The target is a DsrE-like protein.

Target sequence: MKLLIRLHTPTEMASYEGCALALTLATFGHEVQLYLDAPVFGFLMQPNSRLQGMIQALELYDMPPAWLPDDVFSGWIAGMLPTDLATQLVLIPEEVNLQVFEQILTF

Starting minibinder sequence: SSLKEEVEEVVDEVFEELGVSSEENAALRHYLSLAITAMAEKVEEGGDRVPKEEAREAYKNHVKEMFGEDTLAGKLLLRMVDKFIDREIAKQ

Computed backbone of the complex, before any changes:
Amino acid sequence: MKLLIRLHTPTEMASYEGCALALTLATFGHEVQLYLDAPVFGFLMQPNSRLQGMIQALELYDMPPAWLPDDVFSGWIAGMLPTDLATQLVLIPEEVNLQVFEQILTF
Amino acid sequence: SSLKEEVEEVVDEVFEELGVSSEENAALRHYLSLAITAMAEKVEEGGDRVPKEEAREAYKNHVKEMFGEDTLAGKLLLRMVDKFIDREIAKQ
Repeated sequence: MKLLIRLHTPTEMASYEGCALALTLATFGHEVQLYLDAPVFGFLMQPNSRLQGMIQALELYDMPPAWLPDDVFSGWIAGMLPTDLATQLVLIPEEVNLQVFEQILTF
Repeated sequence: SSLKEEVEEVVDEVFEELGVSSEENAALRHYLSLAITAMAEKVEEGGDRVPKEEAREAYKNHVKEMFGEDTLAGKLLLRMVDKFIDREIAKQ
């Protein structure tokens, strides 16, 4: 199954649960793409947050980098993060076709 | 019944057992159903290669690591793993 998990709700628990689901589904053989929407950037920027820890772990689970919105602000946020986080984030490519995802889950 | 039907029964039983309303928690129920289905599919794929009690402990440890054991999602998933594995053992 190919899934998109969008983190949108500005609570640490919602972001954490979305990441936990993503890593669980990836561990058990699904293709999972994360998307971090602007409302959760506060948690992404918070040192030692559960969200930062989850993002740092993406490569260990053979997951692709998480997508950020393709805008200038998101690029600045990614540029301010430590390298181990920044390498796990990328602006969503313009050519992406969201219809390839069998499900889109928003947290 | 199919694996999907068995998983849905396990999900419903756990929500009822722990007193959590499926109607008030529909989104939570949906994504927990995806998680336990993925685990259940791996148990079925493994067949007899891994003893069911070892699968139980491995998957419970995974749930604790990813969701925590004190969160609502974690508590529900831990019970779902136990119920599903118990059903699989009863089939042997």

All structures and binding effects described here were predicted by computation; none was measured.

Trial 1 introduced p.Ala38Gln and p.Met39Ile in helix 2 of the binder, where both original residues lay against the target's Phe28. Relative to the reference, at this point the starting design, the pair made a far poorer predicted binder. The variant could not be placed reliably on the target. A longer, polar glutamine and a branched isoleucine may have fitted badly around the aromatic ring, though either could have been responsible.

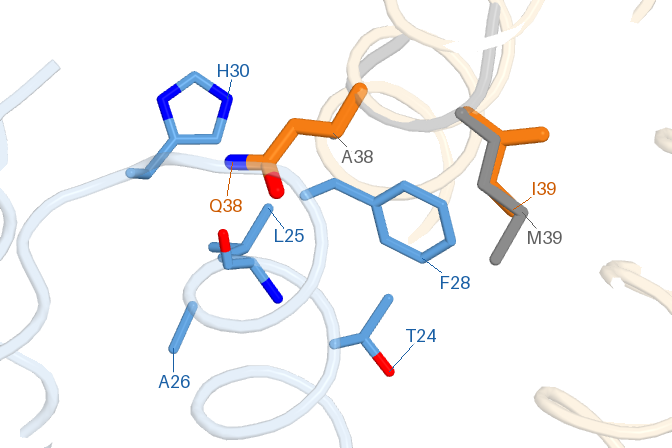
Mutations p.Ala38Gln and p.Met39Ile, overlaid on the earlier pose near target Thr24, Leu25 and Phe28, with old side chains gray, new ones orange and target residues blue. Only one of the repeated predictions is pictured each time, with dashes for its possible hydrogen bonds; the text follows the consensus of the predictions, so the two can differ.

Trial 2 combined p.Met66Tyr and p.Phe67Met in helix 3. Met66 had nestled against the target's Ala20, Leu23 and Tyr61 and formed a backbone hydrogen bond to its Tyr16, while Phe67 had covered Ala20. When both were applied, binding was expected to weaken greatly. No dependable complex emerged. Both new residues were largely hydrophobic, suggesting that this patch needed a particular shape as well.

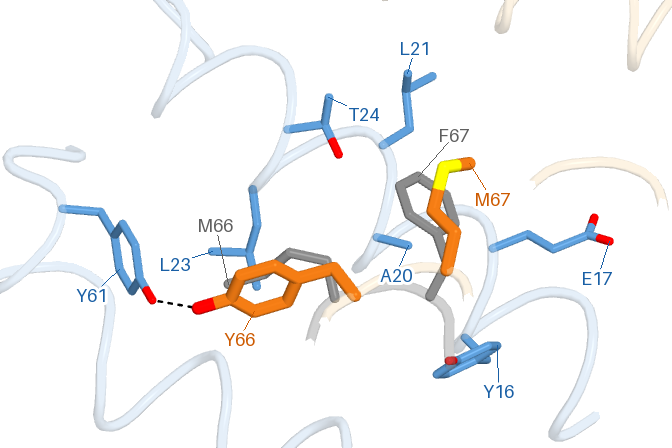
Mutations p.Met66Tyr and p.Phe67Met beside target Tyr16, Ala20, Leu23 and Tyr61.

Trial 3 tested p.Ala55Ile, at a helix 3 position with no consistent target contact. The thing to know about this mutation is that it sharply weakened the modelled interaction. The binding arrangement became uncertain, which the contacts did not explain. The starting design remained the reference.

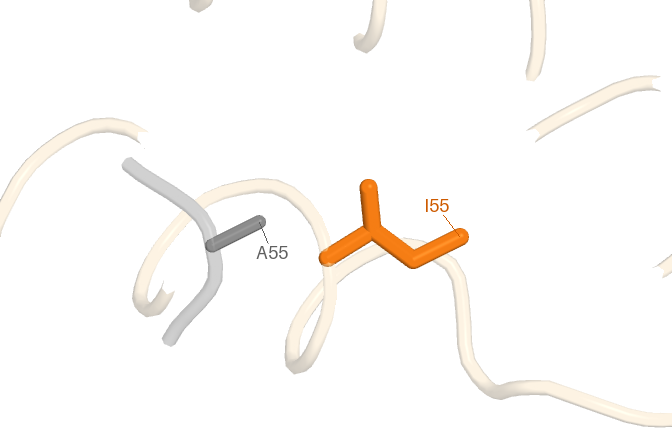
Mutation p.Ala55Ile, with no target residue near enough to be drawn.

Trial 4 made p.Met39Lys alone, replacing the methionine that rested on the target's Phe28. In the computational screen, it was predicted to weaken binding severely, and no trustworthy placement was found. Lysine is about as long as methionine, but its charged tip is costly to shield from water and probably suited this nonpolar contact poorly.

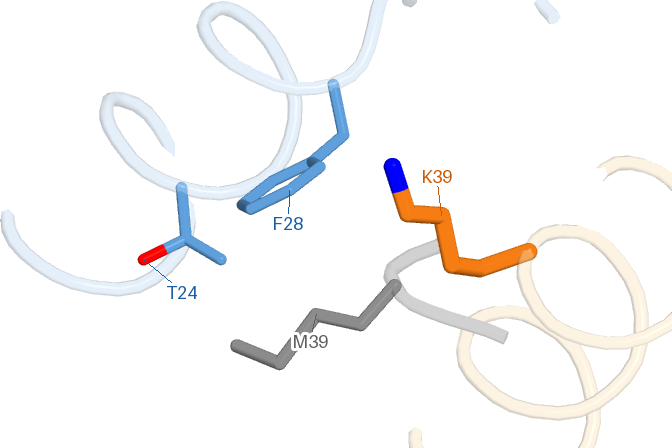
Mutation p.Met39Lys, overlaid on the earlier pose near target Thr24 and Phe28.

Trial 5 paired p.Leu34Gly with p.Met66Leu. Leu34, in helix 2, had leaned on the target's Gln103, and Met66 had occupied the patch around its Leu23. Note that the pair was expected to weaken the complex greatly. The variant had no well-defined position on the target. Glycine removes a side chain and tends to loosen helices, while leucine is shorter and less flexible than methionine, so either could have spoiled the fit.

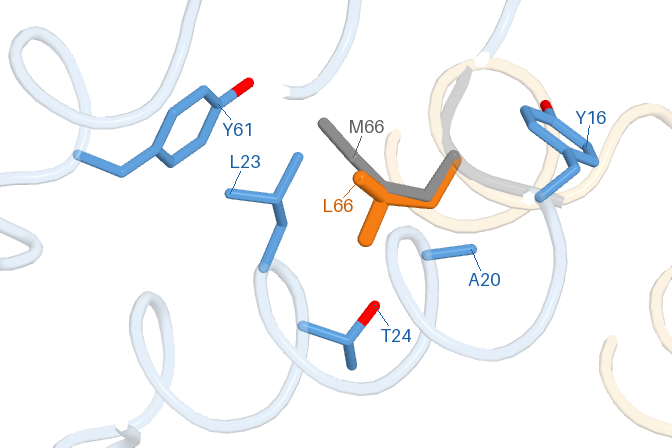
Mutation p.Met66Leu, overlaid on the earlier pose near target Ala20, Leu23 and Tyr61.

Trial 6 brought p.Tyr31Phe and p.Lys42Leu into helix 2. Tyr31 had hydrogen-bonded to the target's Glu17 and lain against that residue, Leu21 and Phe107; Lys42 had flanked its Phe28. Basically, the pair pushed predicted binding far downward, leaving no credible complex. Each mutation removed a polar group, which may have mattered, but their effects could not be separated.

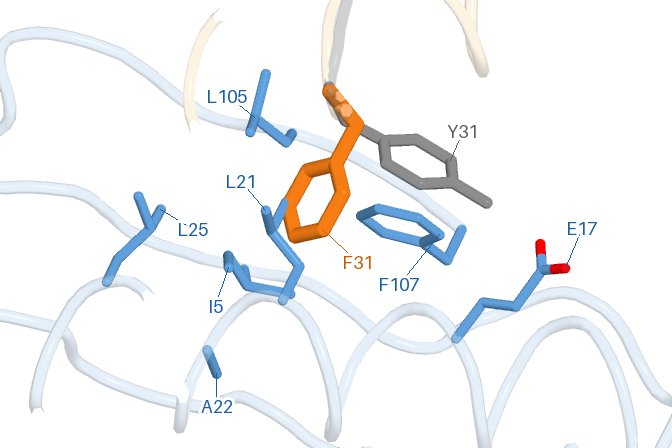
Mutation p.Tyr31Phe, overlaid on the earlier pose near target Glu17, Leu21 and Phe107.

Trial 7 tested p.Glu65Phe in helix 3, where the glutamate only grazed the target's Tyr16 and Tyr61. Relative to the reference, it made a better predicted binder, and this variant became the new reference. Phe65 also only grazed those tyrosines, while the contacts of binder Ala38 with Phe28 and binder Met66 with Ala20 faded. An uncharged ring may have suited the aromatic surroundings, but the contacts did not account for the gain.

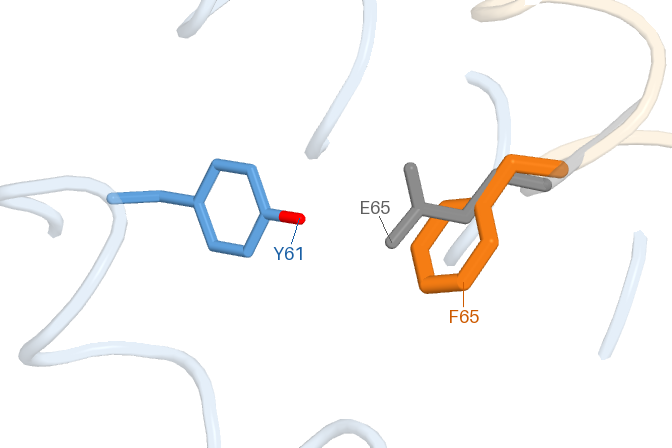
Mutation p.Glu65Phe near target Tyr61.

Trial 8 made p.Ala38Arg, at an alanine that now just brushed the target's Leu25, Phe28 and His30. When it was applied, binding was expected to weaken drastically, and the complex could not be modelled reliably. The alanine's light contact probably did not mean there was room for a long, charged side chain.

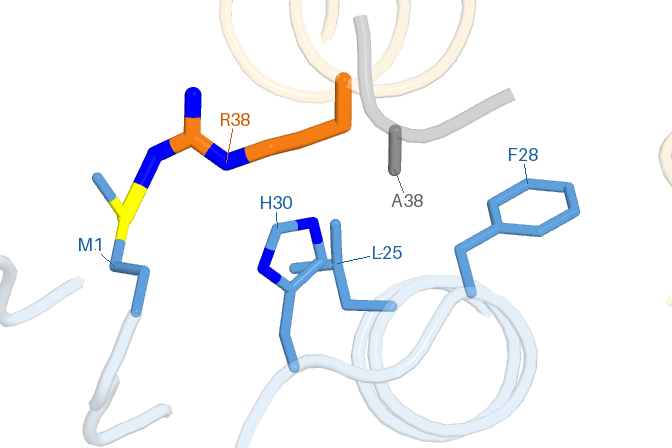
Mutation p.Ala38Arg beside target Leu25, Phe28 and His30.

Trial 9 combined p.Phe65Trp and p.Phe67His. Phe65 had skimmed the target's Tyr16 and Tyr61, and Phe67 had rested on its Ala20 and Thr24. The main point is that the pair greatly weakened the modelled interaction, with no settled binding arrangement. Both positions stayed aromatic, but tryptophan may have been too bulky, or histidine too polar for the helix face beneath it.

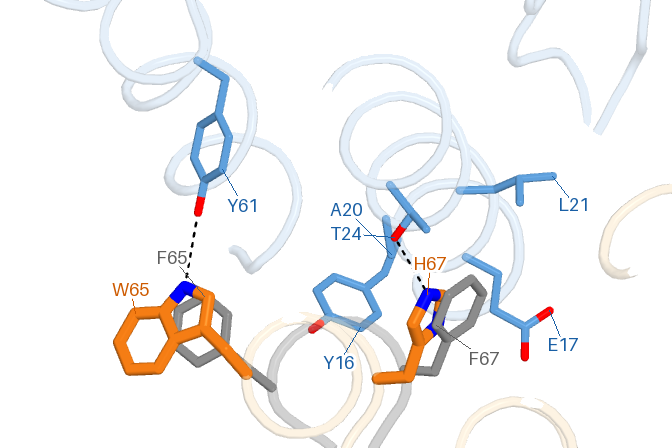
Mutations p.Phe65Trp and p.Phe67His near target Tyr16, Ala20, Thr24 and Tyr61.

Trial 10 introduced p.Gly68Met in a loop and p.Ala73Val in helix 4. The original residues had only glancing contact with the target's Tyr16 and Glu17, respectively. In the screen, the pair was predicted to weaken binding severely. The binder's placement became unreliable, perhaps because added bulk crowded the loop or the neighboring helix.

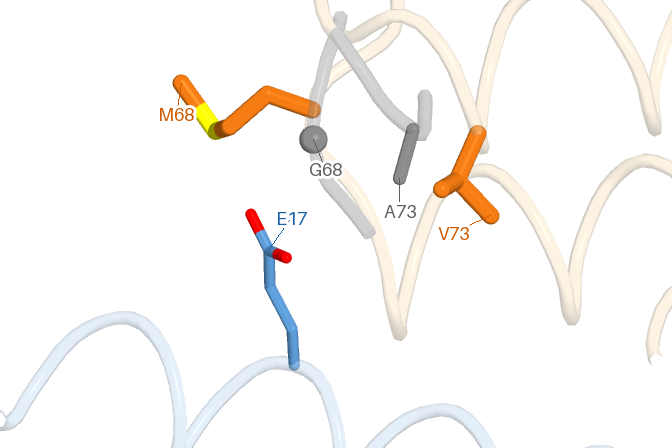
Mutations p.Gly68Met and p.Ala73Val near target Glu17.

Trial 11 paired p.Leu34Met with p.Phe67Ala, changing the leucine against the target's Gln103 and the ring over its Ala20 and Thr24. Note that these mutations were expected to weaken the complex greatly. No convincing bound structure remained. Losing the ring plausibly left a gap against the target's helix, although the milder change at position 34 could also have contributed.

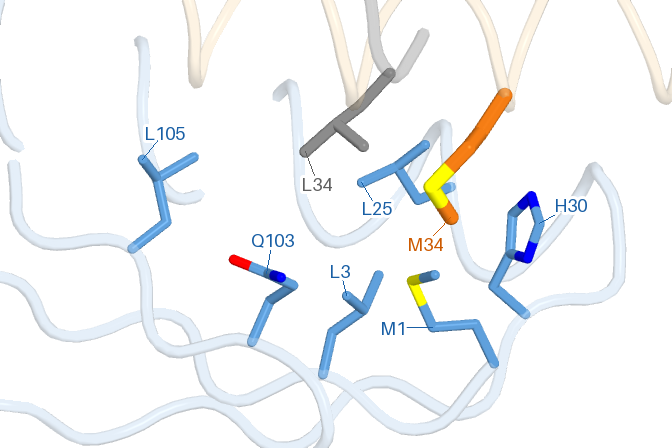
Mutation p.Leu34Met beside target Met1, Gln103 and Leu105.

Trial 12 made p.Ala27Gln and p.Val43Ala in helix 2, where neither original residue had a lasting target contact. Basically, the pair pushed predicted binding upward, and both mutations joined Phe65 in the reference. Gln27 formed a hydrogen bond to the backbone of the target's Thr106, while Ala43 stayed clear of the target. Reaching this strand with a polar side chain plausibly helped, though neither mutation was tested alone.

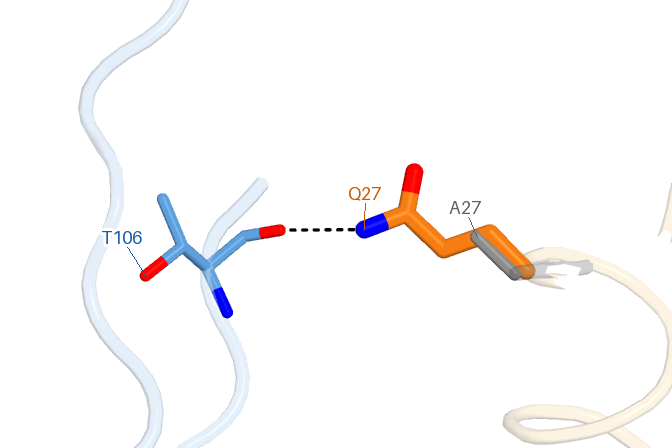
Mutation p.Ala27Gln beside target Thr106.

Trial 13 tested p.Thr71Tyr, at a loop residue with no regular target contact. Relative to the reference, it made a poorer predicted binder and was not kept. Tyr71 did settle against the target's Met13, so an added contact was no guarantee of improvement. The large ring may have cost more in loop geometry than it gained.

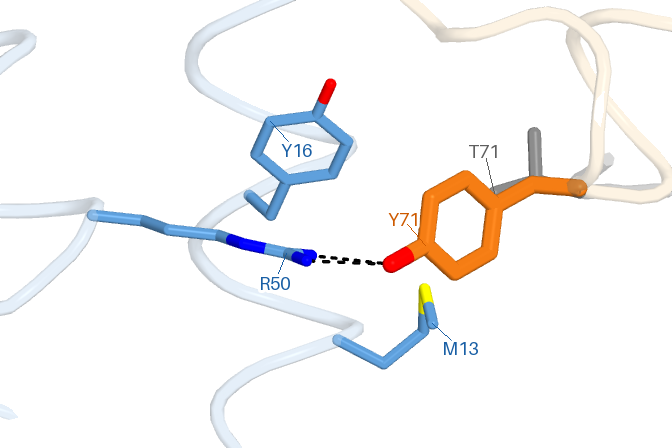
Mutation p.Thr71Tyr near target Met13, Tyr16 and Arg50.

Trial 14 combined p.Leu34Gln and p.Met66Gly. Leu34 by now touched the target's Met1, Gln103 and Leu105, while Met66 met its Ala20, Leu23 and Tyr61 and kept the backbone hydrogen bond to Tyr16. When both were applied, binding was expected to weaken drastically. No reliable complex was obtained, probably because one hydrophobic contact was made polar and the other stripped away.

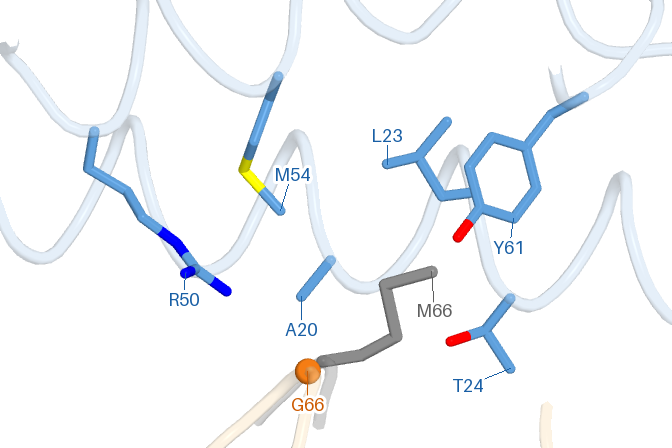
Mutation p.Met66Gly, overlaid on the earlier pose near target Ala20, Leu23 and Tyr61.

Trial 15 placed p.Tyr59Gln and p.Met66Pro in helix 3, replacing a ring against the target's Phe28 and the methionine beside its Leu23. The thing to know is that they sharply weakened the modelled interaction, leaving the binder's position unresolved. Glutamine gave up an aromatic contact, and proline, lacking a backbone NH, may have distorted the helix.

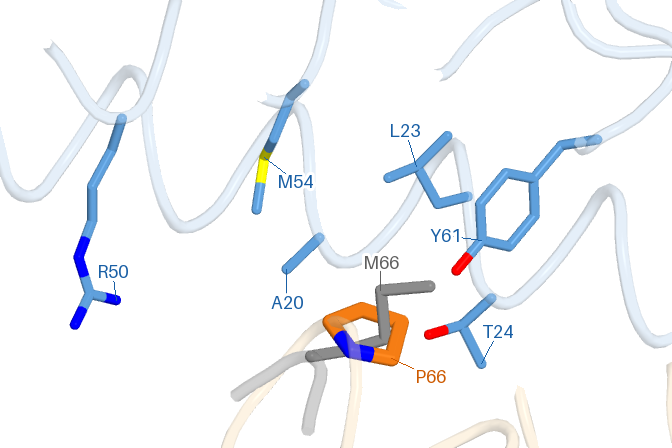
Mutation p.Met66Pro beside target Ala20, Leu23 and Tyr61.

Trial 16 introduced p.Lys42Arg and p.Gly68Ser. Lys42 had lain along the target's Phe28, and Gly68 no longer had a consistent contact. In the screen, the pair was predicted to leave binding about unchanged, so the reference stood. Arg42 kept the Phe28 contact and hydrogen-bonded to the backbone of the target's Thr27, while Ser68 made a backbone hydrogen bond to its Tyr16. These bonds may simply have replaced comparable ones to water.

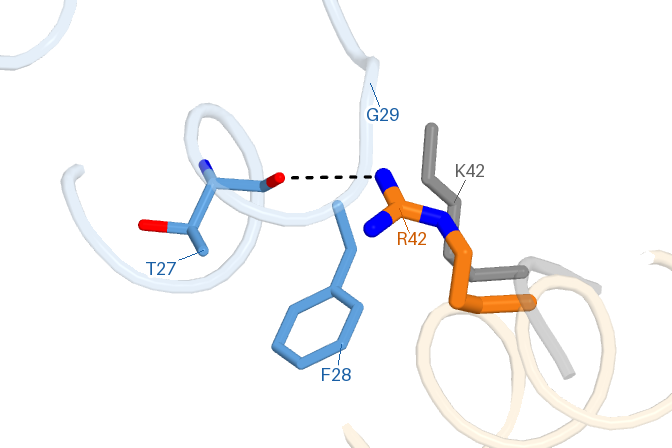
Mutation p.Lys42Arg beside target Thr27 and Phe28.

Trial 17 paired p.Tyr31Arg with p.Ala55Ile. Tyr31 still lay against the target's Leu21 and Phe107, though without its earlier bond to Glu17, and Ala55 had no steady contact. Note that the pair was expected to strengthen the complex, and both mutations entered the reference. Arg31 retained the Leu21 and Phe107 contacts and hydrogen-bonded to the backbone of the target's Thr106, as binder Gln27 lost its bond there. Arginine's long stem and polar tip plausibly served both roles, but the gain belonged to the pair. Ile55 remained away from the target, and the contacts did not explain why it was tolerated here after faring so badly in trial 3.

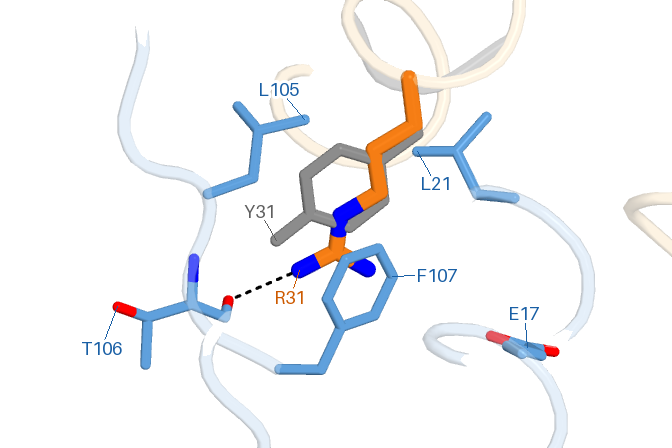
Mutation p.Tyr31Arg beside target Leu21, Thr106 and Phe107.

Trial 18 tested p.Ala38Ile, where the alanine lightly touched the target's Leu25, Phe28 and His30. Basically, it pushed predicted binding far downward, and no dependable complex was found. Since hydrophobic isoleucine fared as badly as charged arginine, limited space was the likelier explanation.

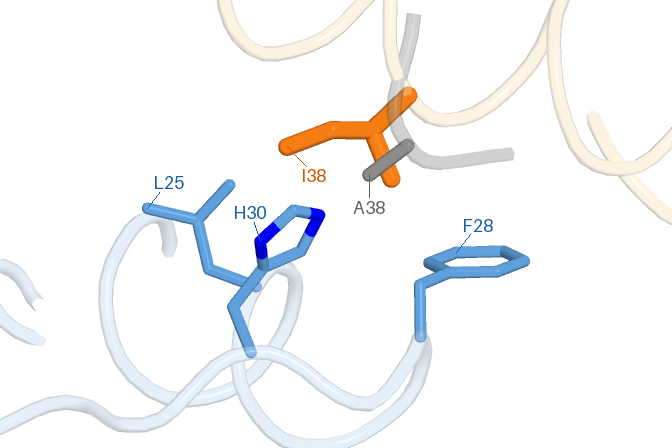
Mutation p.Ala38Ile beside target Leu25, Phe28 and His30.

The best design overall came from trial 17 and carried p.Ala27Gln, p.Tyr31Arg, p.Val43Ala, p.Ala55Ile and p.Glu65Phe. It was predicted to bind far better than the starting design, with a confidently modelled interface.

Final sequence: SSLKEEVEEVVDEVFEELGVSSEENAQLRHRLSLAITAMAEKAEEGGDRVPKEEIREAYKNHVKFMFGEDTLAGKLLLRMVDKFIDREIAKQ

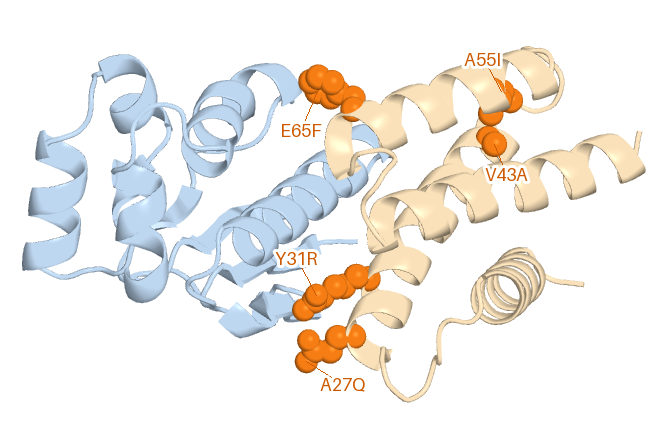
The final complex, with the target pale blue, the binder pale orange and side chains that differ from the start as orange spheres.

The predictions favored a binder that covered the target's helical face with closely fitted, mostly nonpolar side chains. Binder Met39, Tyr59 and the stem of Lys42 surrounded target Phe28, joined by His62, which also touched Thr27 and hydrogen-bonded to Thr24. Flexible Met66 lay against target Ala20, Leu23 and Tyr61, and aromatic Phe67 covered Ala20, Leu21 and Thr24. Toward the target's strands, binder Leu34 met Met1 and Gln103, and binder His30 hydrogen-bonded to Gln103. Neither binder histidine was varied.

Gains in predicted binding came with phenylalanine at binder position 65 and, in paired mutations, with a long hydrogen-bond donor, Gln27 or Arg31, reaching the backbone of target Thr106. The predictions argued against enlarging Ala38, putting lysine at position 39 or placing tyrosine at loop position 71. They also favored keeping Leu34, Met66 and Phe67, although these were only ever replaced alongside another mutation.